# Fitting a nanobody to a clostridial HPr domain

A helical phenylalanine stands out at this site on an HPr domain-containing protein from Clostridia, offering a broad, oily ring for a binder to cover. All structures and outcomes here come from computed predictions of the interface, and none from measurement.

Target: MKEFNVYLNSIDKVKNFVEKMSKYPFDIDIVSGRYVIDAKSIMGIFSLNLENQLTVIPHTEDEEALSKFSDDIKEYIA

Starting nanobody: ELQLVESGGGLVQAGGSLTVSCAASGFVSNISVTGWSRQAPGKERELVAMINTRGLILYADTVEGRFTISRDNAKNTLYLQMNSLKPEDTAMYYCVALQKRPRSGKYSETEYWGQGTQVTVSG

Folding the sequences together gives this model.
Amino acid sequence: MKEFNVYLNSIDKVKNFVEKMSKYPFDIDIVSGRYVIDAKSIMGIFSLNLENQLTVIPHTEDEEALSKFSDDIKEYIA
Amino acid sequence: ELQLVESGGGLVQAGGSLTVSCAASGFVSNISVTGWSRQAPGKERELVAMINTRGLILYADTVEGRFTISRDNAKNTLYLQMNSLKPEDTAMYYCVALQKRPRSGKYSETEYWGQGTQVTVSG
């Protein structure tokens, strides 16, 4: 399963990230320690310690979707 | 169980100001985010403002500069000061909170909502 390590360490990054993730039809998780939250939930993301590195997991096996996702997430990569 | 009760809604003229409050009671521990959401008739819910345990605040672009969220932890009360009100601010205003909830082998957060308080901006 493909994973991406990111930082969402500003309000503008959080807003922009959630907007981008919300356009995908598949589920996307963020893992922070023992918490798993919906990457499409701005409140869920806002509850995390945003100074920490976060793990993003897109739930898709489609390689073309993963290529597009990787391009979209590139600006947040740790 | 966490309970949220909003108050302070009412009718106000365009350009006016109003403060709504949200009193939290019951099990108030482990609240990670608290904030305000609103819903106008026939529209989807819109996040208005929220504050986390680290004091970080986020406002919707439509209200930034006009609205101020604050809280009084001693009273378990959240406030939204609304200035320069516009007719498009007319909505039911809901207090919302995320609370950490232990599960077997996992942790997740539960979203709680109040019943809402109506704000109507005329003119």

Numbering runs sequentially along each chain, without an antibody scheme. At the start, the binder's CDR2 loop surrounds that phenylalanine, F46, with M50, N52, L56 and L58. Binder V33 in CDR1, with V96 and L98 in CDR3, covers target M43. Each step alters the current lead, and its changes carry forward only where stated.

## Step 1: R to S at position 54, Y to S at 59, L to R at 98

Q: If the binder carried these changes, would binding get stronger?

A: No, it is predicted to weaken. Binder S54 lacks the arginine's reach to target N49 and the L48 backbone. S59 keeps a backbone hydrogen bond to target K15. R98 adds target G44 but brings charge beside oily M43, another possible cost.

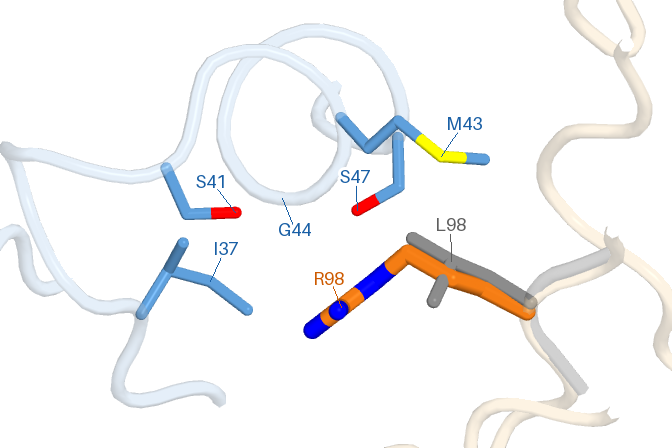
L to R at position 98 near target M43 and G44, with the old side chain gray, the new orange and target residues blue. In every panel, a dashed line is a polar contact in that particular model; a bond that most other predictions lack is treated as absent in the text.

## Step 2: I to M at position 51, N to V at 52, L to A at 56

Q: Would these changes be worth keeping?

A: No, predicted binding declines sharply, and no reliable pose emerges. Valine cannot reproduce binder N52's hydrogen bond to the target F46 backbone, and alanine probably uncovers target I11 and F46. Binder I51 only grazes F46 beforehand.

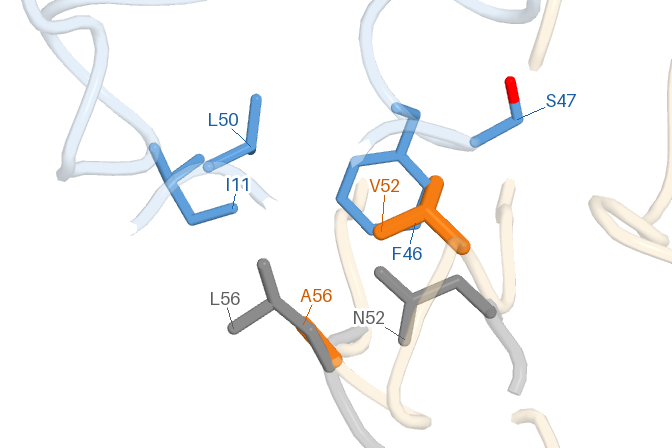
L to A at position 56 and N to V at 52, overlaid on the earlier pose near target I11 and F46.

## Step 3: L to Q at position 56, Y to F at 59, Y to K at 107

Q: How does this variant fare against the current lead?

A: About equally, by prediction. Binder Q56 keeps target F46 but loses I11, F59 retains the backbone bond to target K15, and K107 leaves target R34 and Y35. The lost contacts seem dispensable in this setting.

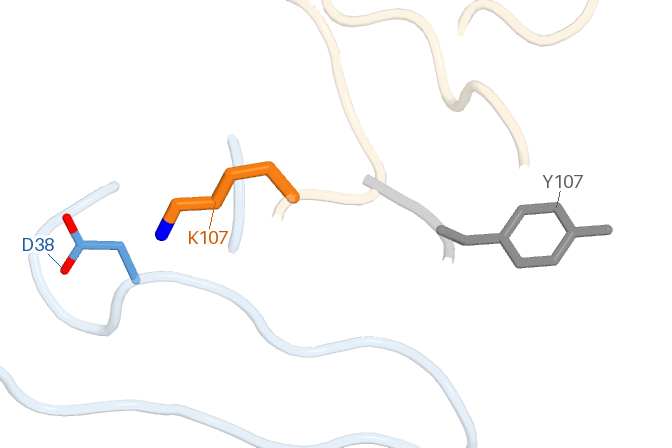
Y to K at position 107 near target D38, with the old binder overlaid on the new pose.

## Step 4: N to L at position 52, L to V at 58, Y to W at 107

Q: Do these changes leave binding intact?

A: No, they badly impair predicted binding, and the binder's placement is uncertain. Valine may be too short to replace binder L58 against target I11, K15, I42 and F46. The binder also gives up N52's hydrogen-bonding amide and enlarges the ring facing target R34 and Y35.

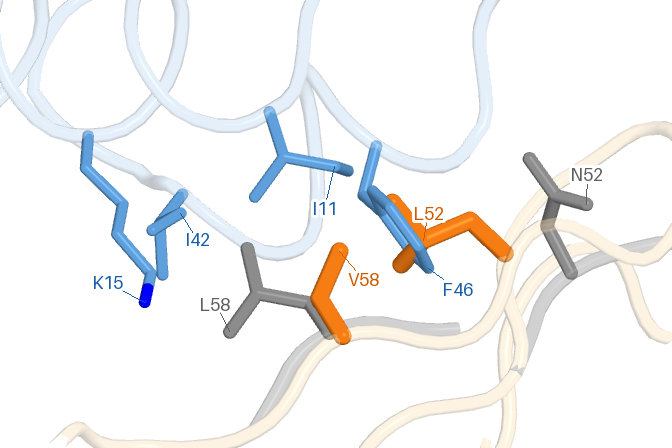
L to V at position 58 and N to L at 52, overlaid on the earlier pose near target I42 and F46.

## Step 5: N to L at position 52, R to Q at 54, E to D at 109

Q: Would binding get stronger with these changes?

A: No, it is predicted to stay about the same. Binder L52 trades a hydrogen bond for packing across target F46 and L50, while the shorter Q54 and D109 merely brush target N49 and S47, respectively. The pose shifts, bringing binder L47 onto F46, which may compensate.

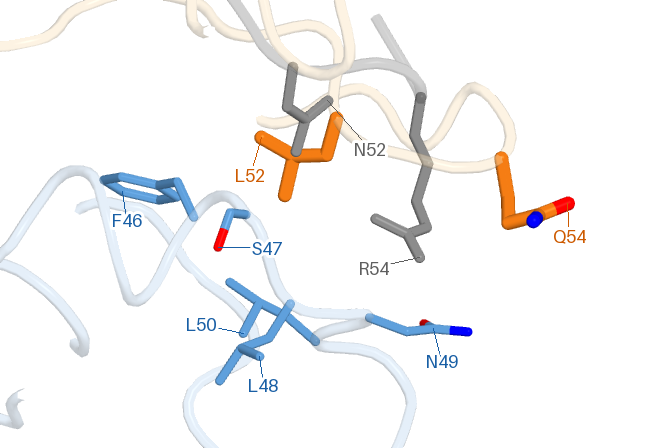
N to L at position 52 and R to Q at 54, near target F46, N49 and L50.

## Step 6: L to H at position 98, Y to L at 107, E to Y at 111

Q: If adopted, would these CDR3 changes be worth keeping?

A: Yes, predicted binding improves, and this becomes the current lead. Binder H98 adds target G44 to its M43 contact, and position 107 moves from target R34 and Y35 to V36, I37 and D38. Where E111 only skims M43, Y111 rests against it and hydrogen-bonds to target S41. Rings with polar atoms plausibly suit this mixed surface, though no change is tested alone.

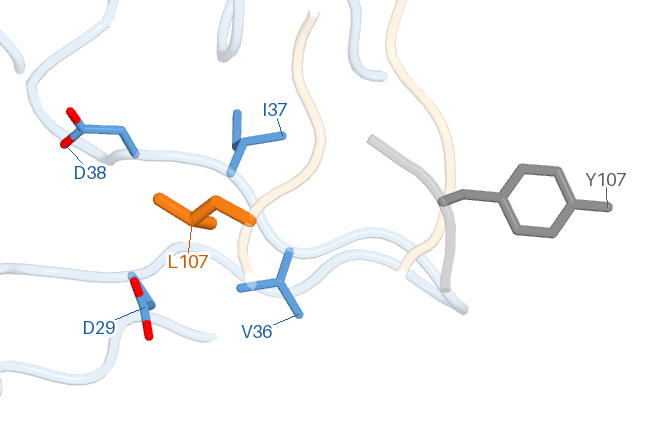
Y to L at position 107 near target V36, I37 and D38, with the old binder overlaid on the new pose.

## Step 7: S to A at position 32, R to I at 54, V to T at 96

Q: How does this combination fare against the current lead?

A: Far worse in the prediction, with no dependable pose. The binder loses polar groups beside target S47 (from S32) and N49 (from R54), while T96 brings a hydroxyl toward target M43. Any of these could mismatch its surroundings.

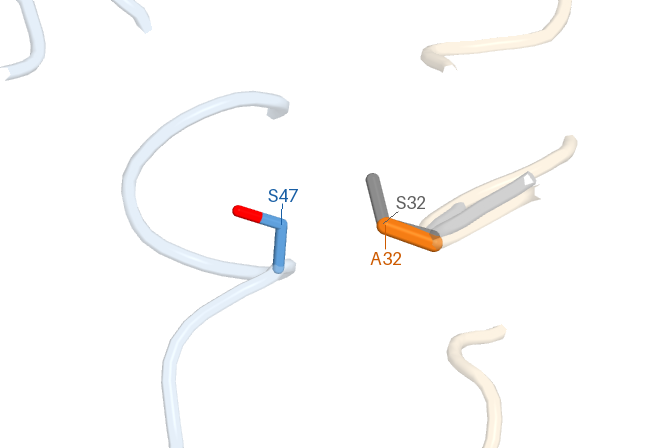
S to A at position 32, overlaid on the earlier pose near target S47.

## Step 8: V to W at position 33, L to I at 56

Q: Does this pair leave binding intact?

A: No, predicted binding suffers greatly, and the pose is unresolved. Binder V33 nestles among target M43, F46 and S47, where tryptophan probably cannot fit. Isoleucine's different branching may also disturb packing against target I11 and F46.

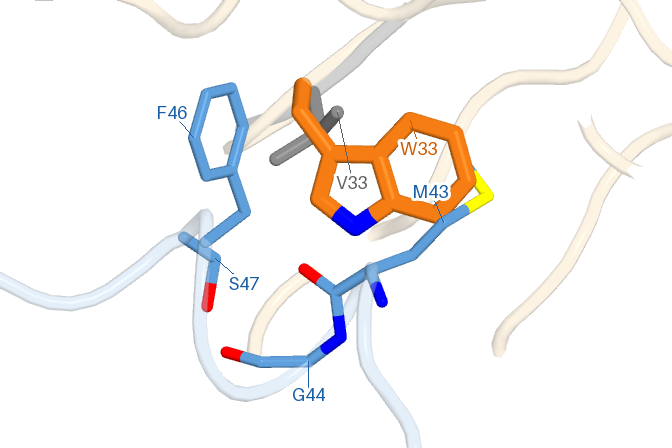
V to W at position 33, overlaid on the earlier pose near target M43, F46 and S47.

## Step 9: N to L at position 52, Y to T at 111

Q: If the binder carried this pair, would binding strengthen?

A: No, it is predicted to weaken greatly, leaving no trustworthy pose. Threonine probably cannot span target S41 and M43 as binder Y111 does. L52 forfeits the bond to the target F46 backbone, although step 5 tolerates that loss.

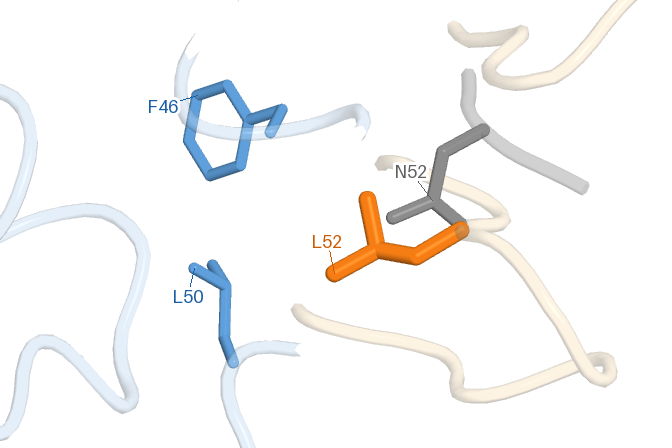
N to L at position 52, near target F46 and L50.

## Step 10: I to S at position 57, Y to S at 111

Q: Would these serines be worth keeping?

A: No, computed binding declines steeply, and the binder finds no clear placement. Binder I57 hardly meets target I11 and F46, so losing Y111's hold on target S41 and M43 is the likelier cause.

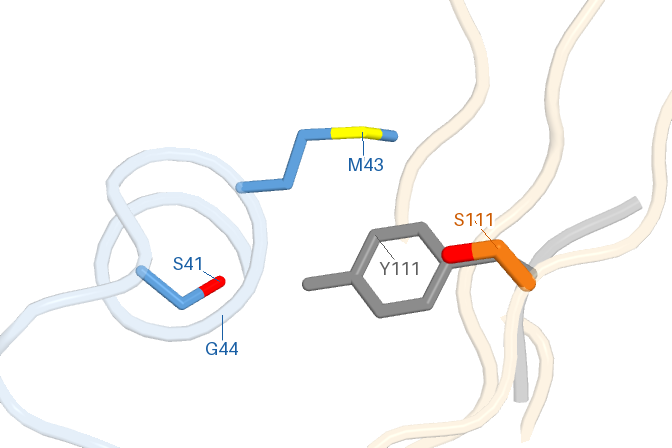
Y to S at position 111, near target S41, M43 and G44.

## Step 11: L to E at position 56, Y to V at 111

Q: How does this pair compare with the current lead?

A: It is predicted to fare far worse. Binder E56 loses target I11 and sets a charge beside F46, while V111 lets go of S41 and M43. Binder H98 and E109 also lose packing against target G44 and I37, respectively, suggesting that CDR3 loosens more widely.

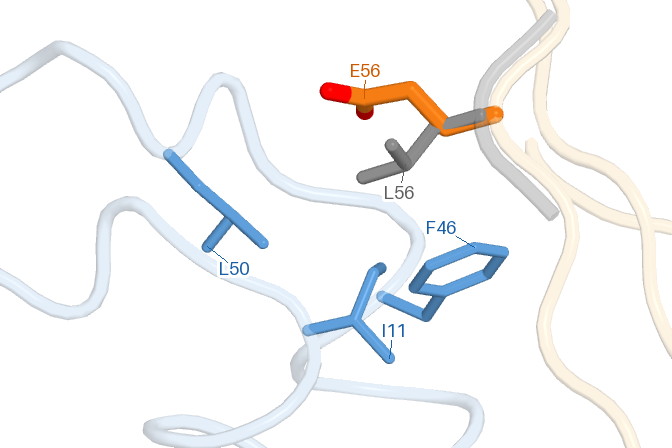
L to E at position 56, near target I11 and F46.

## Step 12: L to R at position 56, K to L at 100, E to S at 109

Q: Does binding stay intact with these changes?

A: No, modelled binding is severely impaired. Binder R56 exchanges target I11 for a salt bridge with E51. L100 keeps target Y35 but loses the bond to the S47 backbone, and S109 leaves target I37 and D38. The new charge pair apparently cannot repay these losses.

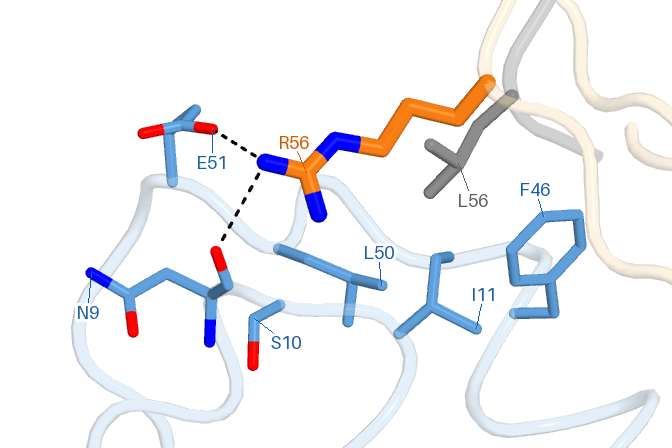
L to R at position 56, near target I11, F46 and E51.

## Step 13: V to T at position 33, K to F at 100

Q: Would this pair make binding stronger?

A: Yes, it is predicted to, and both changes join the current lead. Binder T33, similar in size to valine, keeps target M43 and hydrogen-bonds to S47, as binder S32 and H98 now do. F100 gives up lysine's bond to the S47 backbone but spreads across target Y35, I37 and S47. Both the polar network and the broader packing may help.

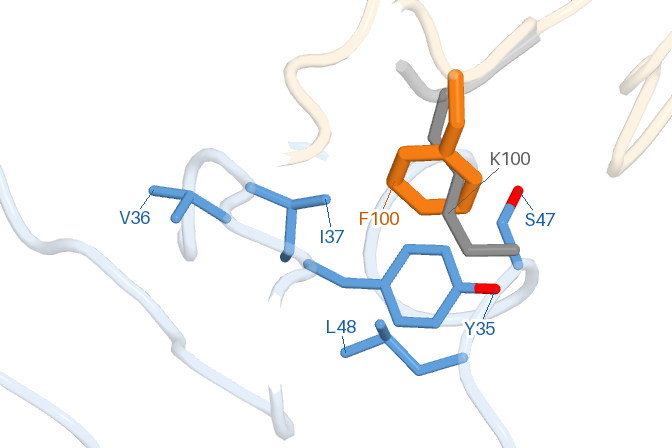
K to F at position 100, near target Y35, I37 and S47.

## Step 14: R to H at position 54, L to D at 107, Y to F at 111

Q: If adopted, would these changes be worth keeping?

A: No, predicted binding declines. Binder H54 loses target L48 and N49, and D107 abandons the leucine's backbone pairing with target R34 and V36. F111 still covers target M43 but, lacking a hydroxyl, cannot bond to S41 or the G44 backbone.

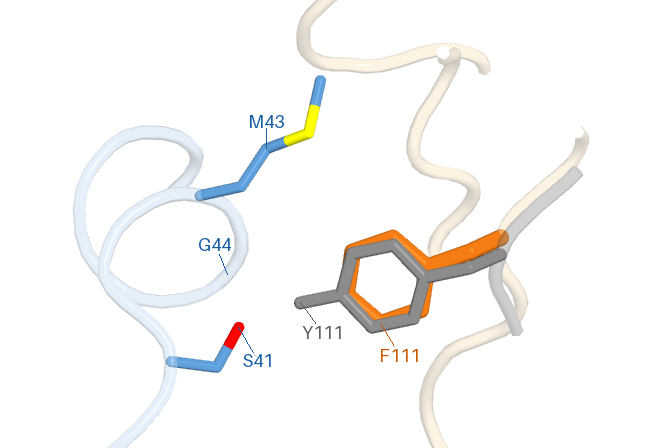
Y to F at position 111, near target S41, M43 and G44.

## Step 15: N to S at position 52, V to N at 96, E to M at 109

Q: How does this variant fare against the current lead?

A: Far worse, as computed. Binder S52 scarcely reaches target F46 and loses the bond to its backbone. N96 puts an amide against oily target M43, a likely mismatch. M109 keeps target I37, exchanging a bond to the D38 backbone for backbone pairing with V36.

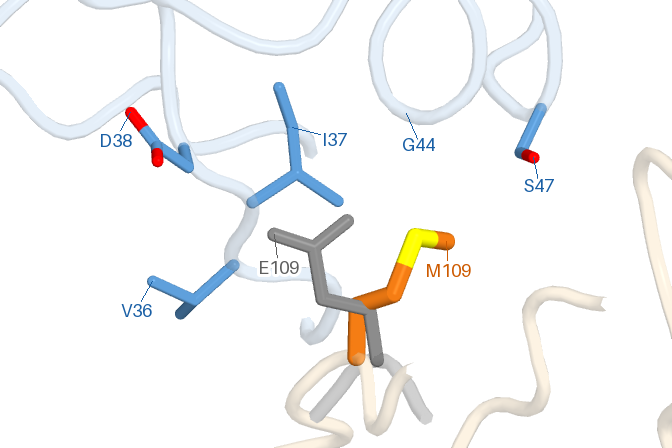
E to M at position 109, near target V36, I37 and D38.

## Step 16: T to M at position 34, Q to V at 99, S to V at 108

Q: Do these changes leave binding intact?

A: Yes, and they improve predicted binding, so all enter the current lead. Contacts do not explain the gain: before and after, binder positions 34 and 108 only graze target M43 and V36, respectively, and 99 makes no lasting contact. The new side chains might help shape the loops.

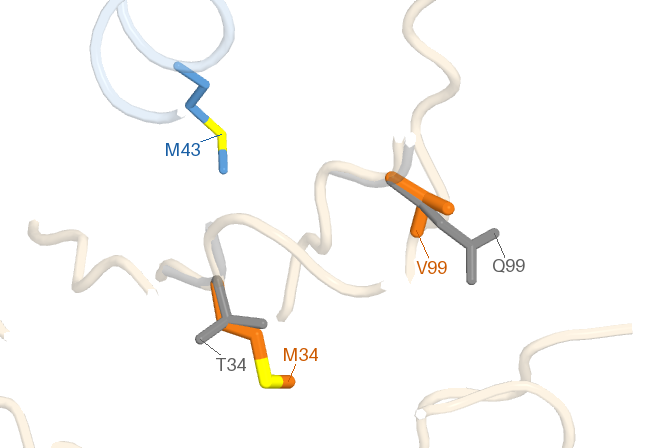
T to M at position 34 and Q to V at 99, with target M43.

## Step 17: F to V at position 100, G to D at 105, K to W at 106

Q: If the binder carried these changes, would it bind more strongly?

A: No, predicted binding weakens. The smaller binder V100 keeps target Y35 but loses I37 and S47, and binder S32 and T33 lose their bonds to S47. D105 retains the backbone bond to target R34, while W106 adds target V31 and R34, apparently without making up the difference.

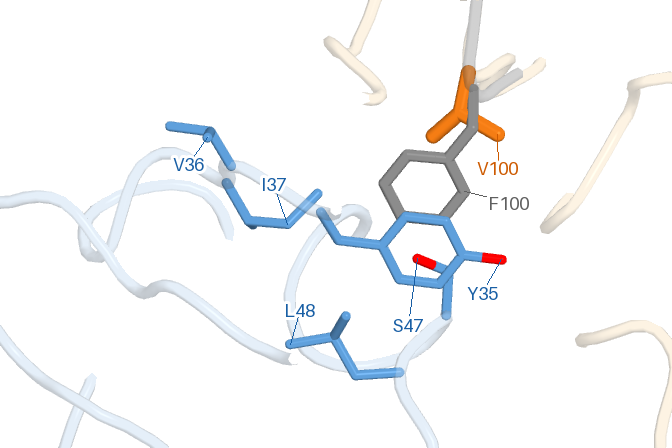
F to V at position 100, near target Y35, I37 and S47.

## Step 18: M to F at position 50, E to M at 109

Q: Would this pair be worth keeping?

A: No, predicted binding falls sharply. Binder F50 loses target I42, and its neighbors N52, L56 and L58 each shed some packing, suggesting that the rigid ring displaces CDR2. M109 again loses the bond to the target D38 backbone and may share the blame.

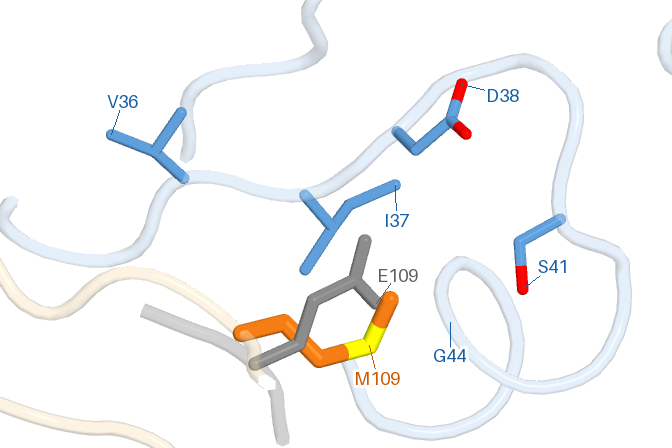
E to M at position 109, near target I37, D38 and G44.

## Step 19: T to V at position 33, H to L at 98, L to Y at 107

Q: How do these starting residues fare against the current lead?

A: Worse, by prediction. Binder V33 and L98 still cover target M43, but neither side chain can hydrogen-bond to S47, and binder S32's bond disappears too. Y107 preserves the leucine's contacts with target R34, Y35 and V36, pointing to the S47 network as the likely loss.

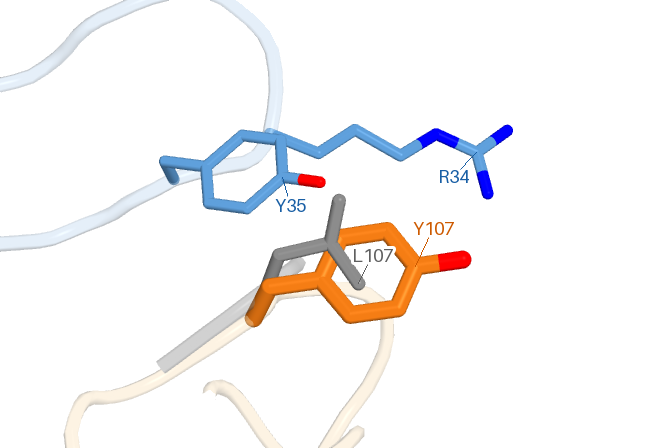
L to Y at position 107, near target R34 and Y35.

## What this target wants from a binder

The best design combines steps 6, 13 and 16. It is predicted to bind far better than the start, with a confidently modelled interface.

Final nanobody: ELQLVESGGGLVQAGGSLTVSCAASGFVSNISTMGWSRQAPGKERELVAMINTRGLILYADTVEGRFTISRDNAKNTLYLQMNSLKPEDTAMYYCVAHVFRPRSGKLVETYYWGQGTQVTVSG

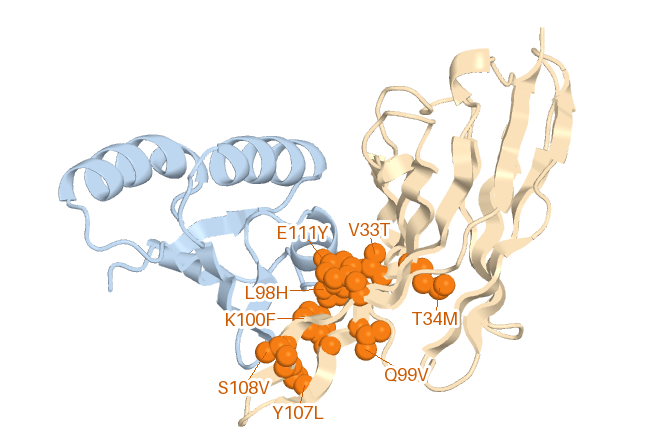
The final complex, with the target pale blue, the binder pale orange and side chains that differ from the start as orange spheres.

The predictions favor moderately sized hydrophobic side chains over the target's oily patch: binder M50, L56 and L58 around F46, and V96 against M43. At the rim, binder N52 and R54 bond to the target backbone, and D61 forms a salt bridge with target K15.

They also favor side chains that both pack and hydrogen-bond: binder T33 and H98, joined by S32, around target S47, and Y111 across target S41, M43 and G44. Along the target's strand, the preferred design lays aromatic F100 over Y35 and I37, pairs the backbone of L107 with R34 and V36, and bonds E109 to the D38 backbone.

Because changes always come in groups, individual lessons remain inferences. Still, the predictions argue against bulky rings at binder positions 33 and 50, charge at 56, polarity at 96, small side chains at 100 and 111, and removing the hydrogen-bond partners of target S47.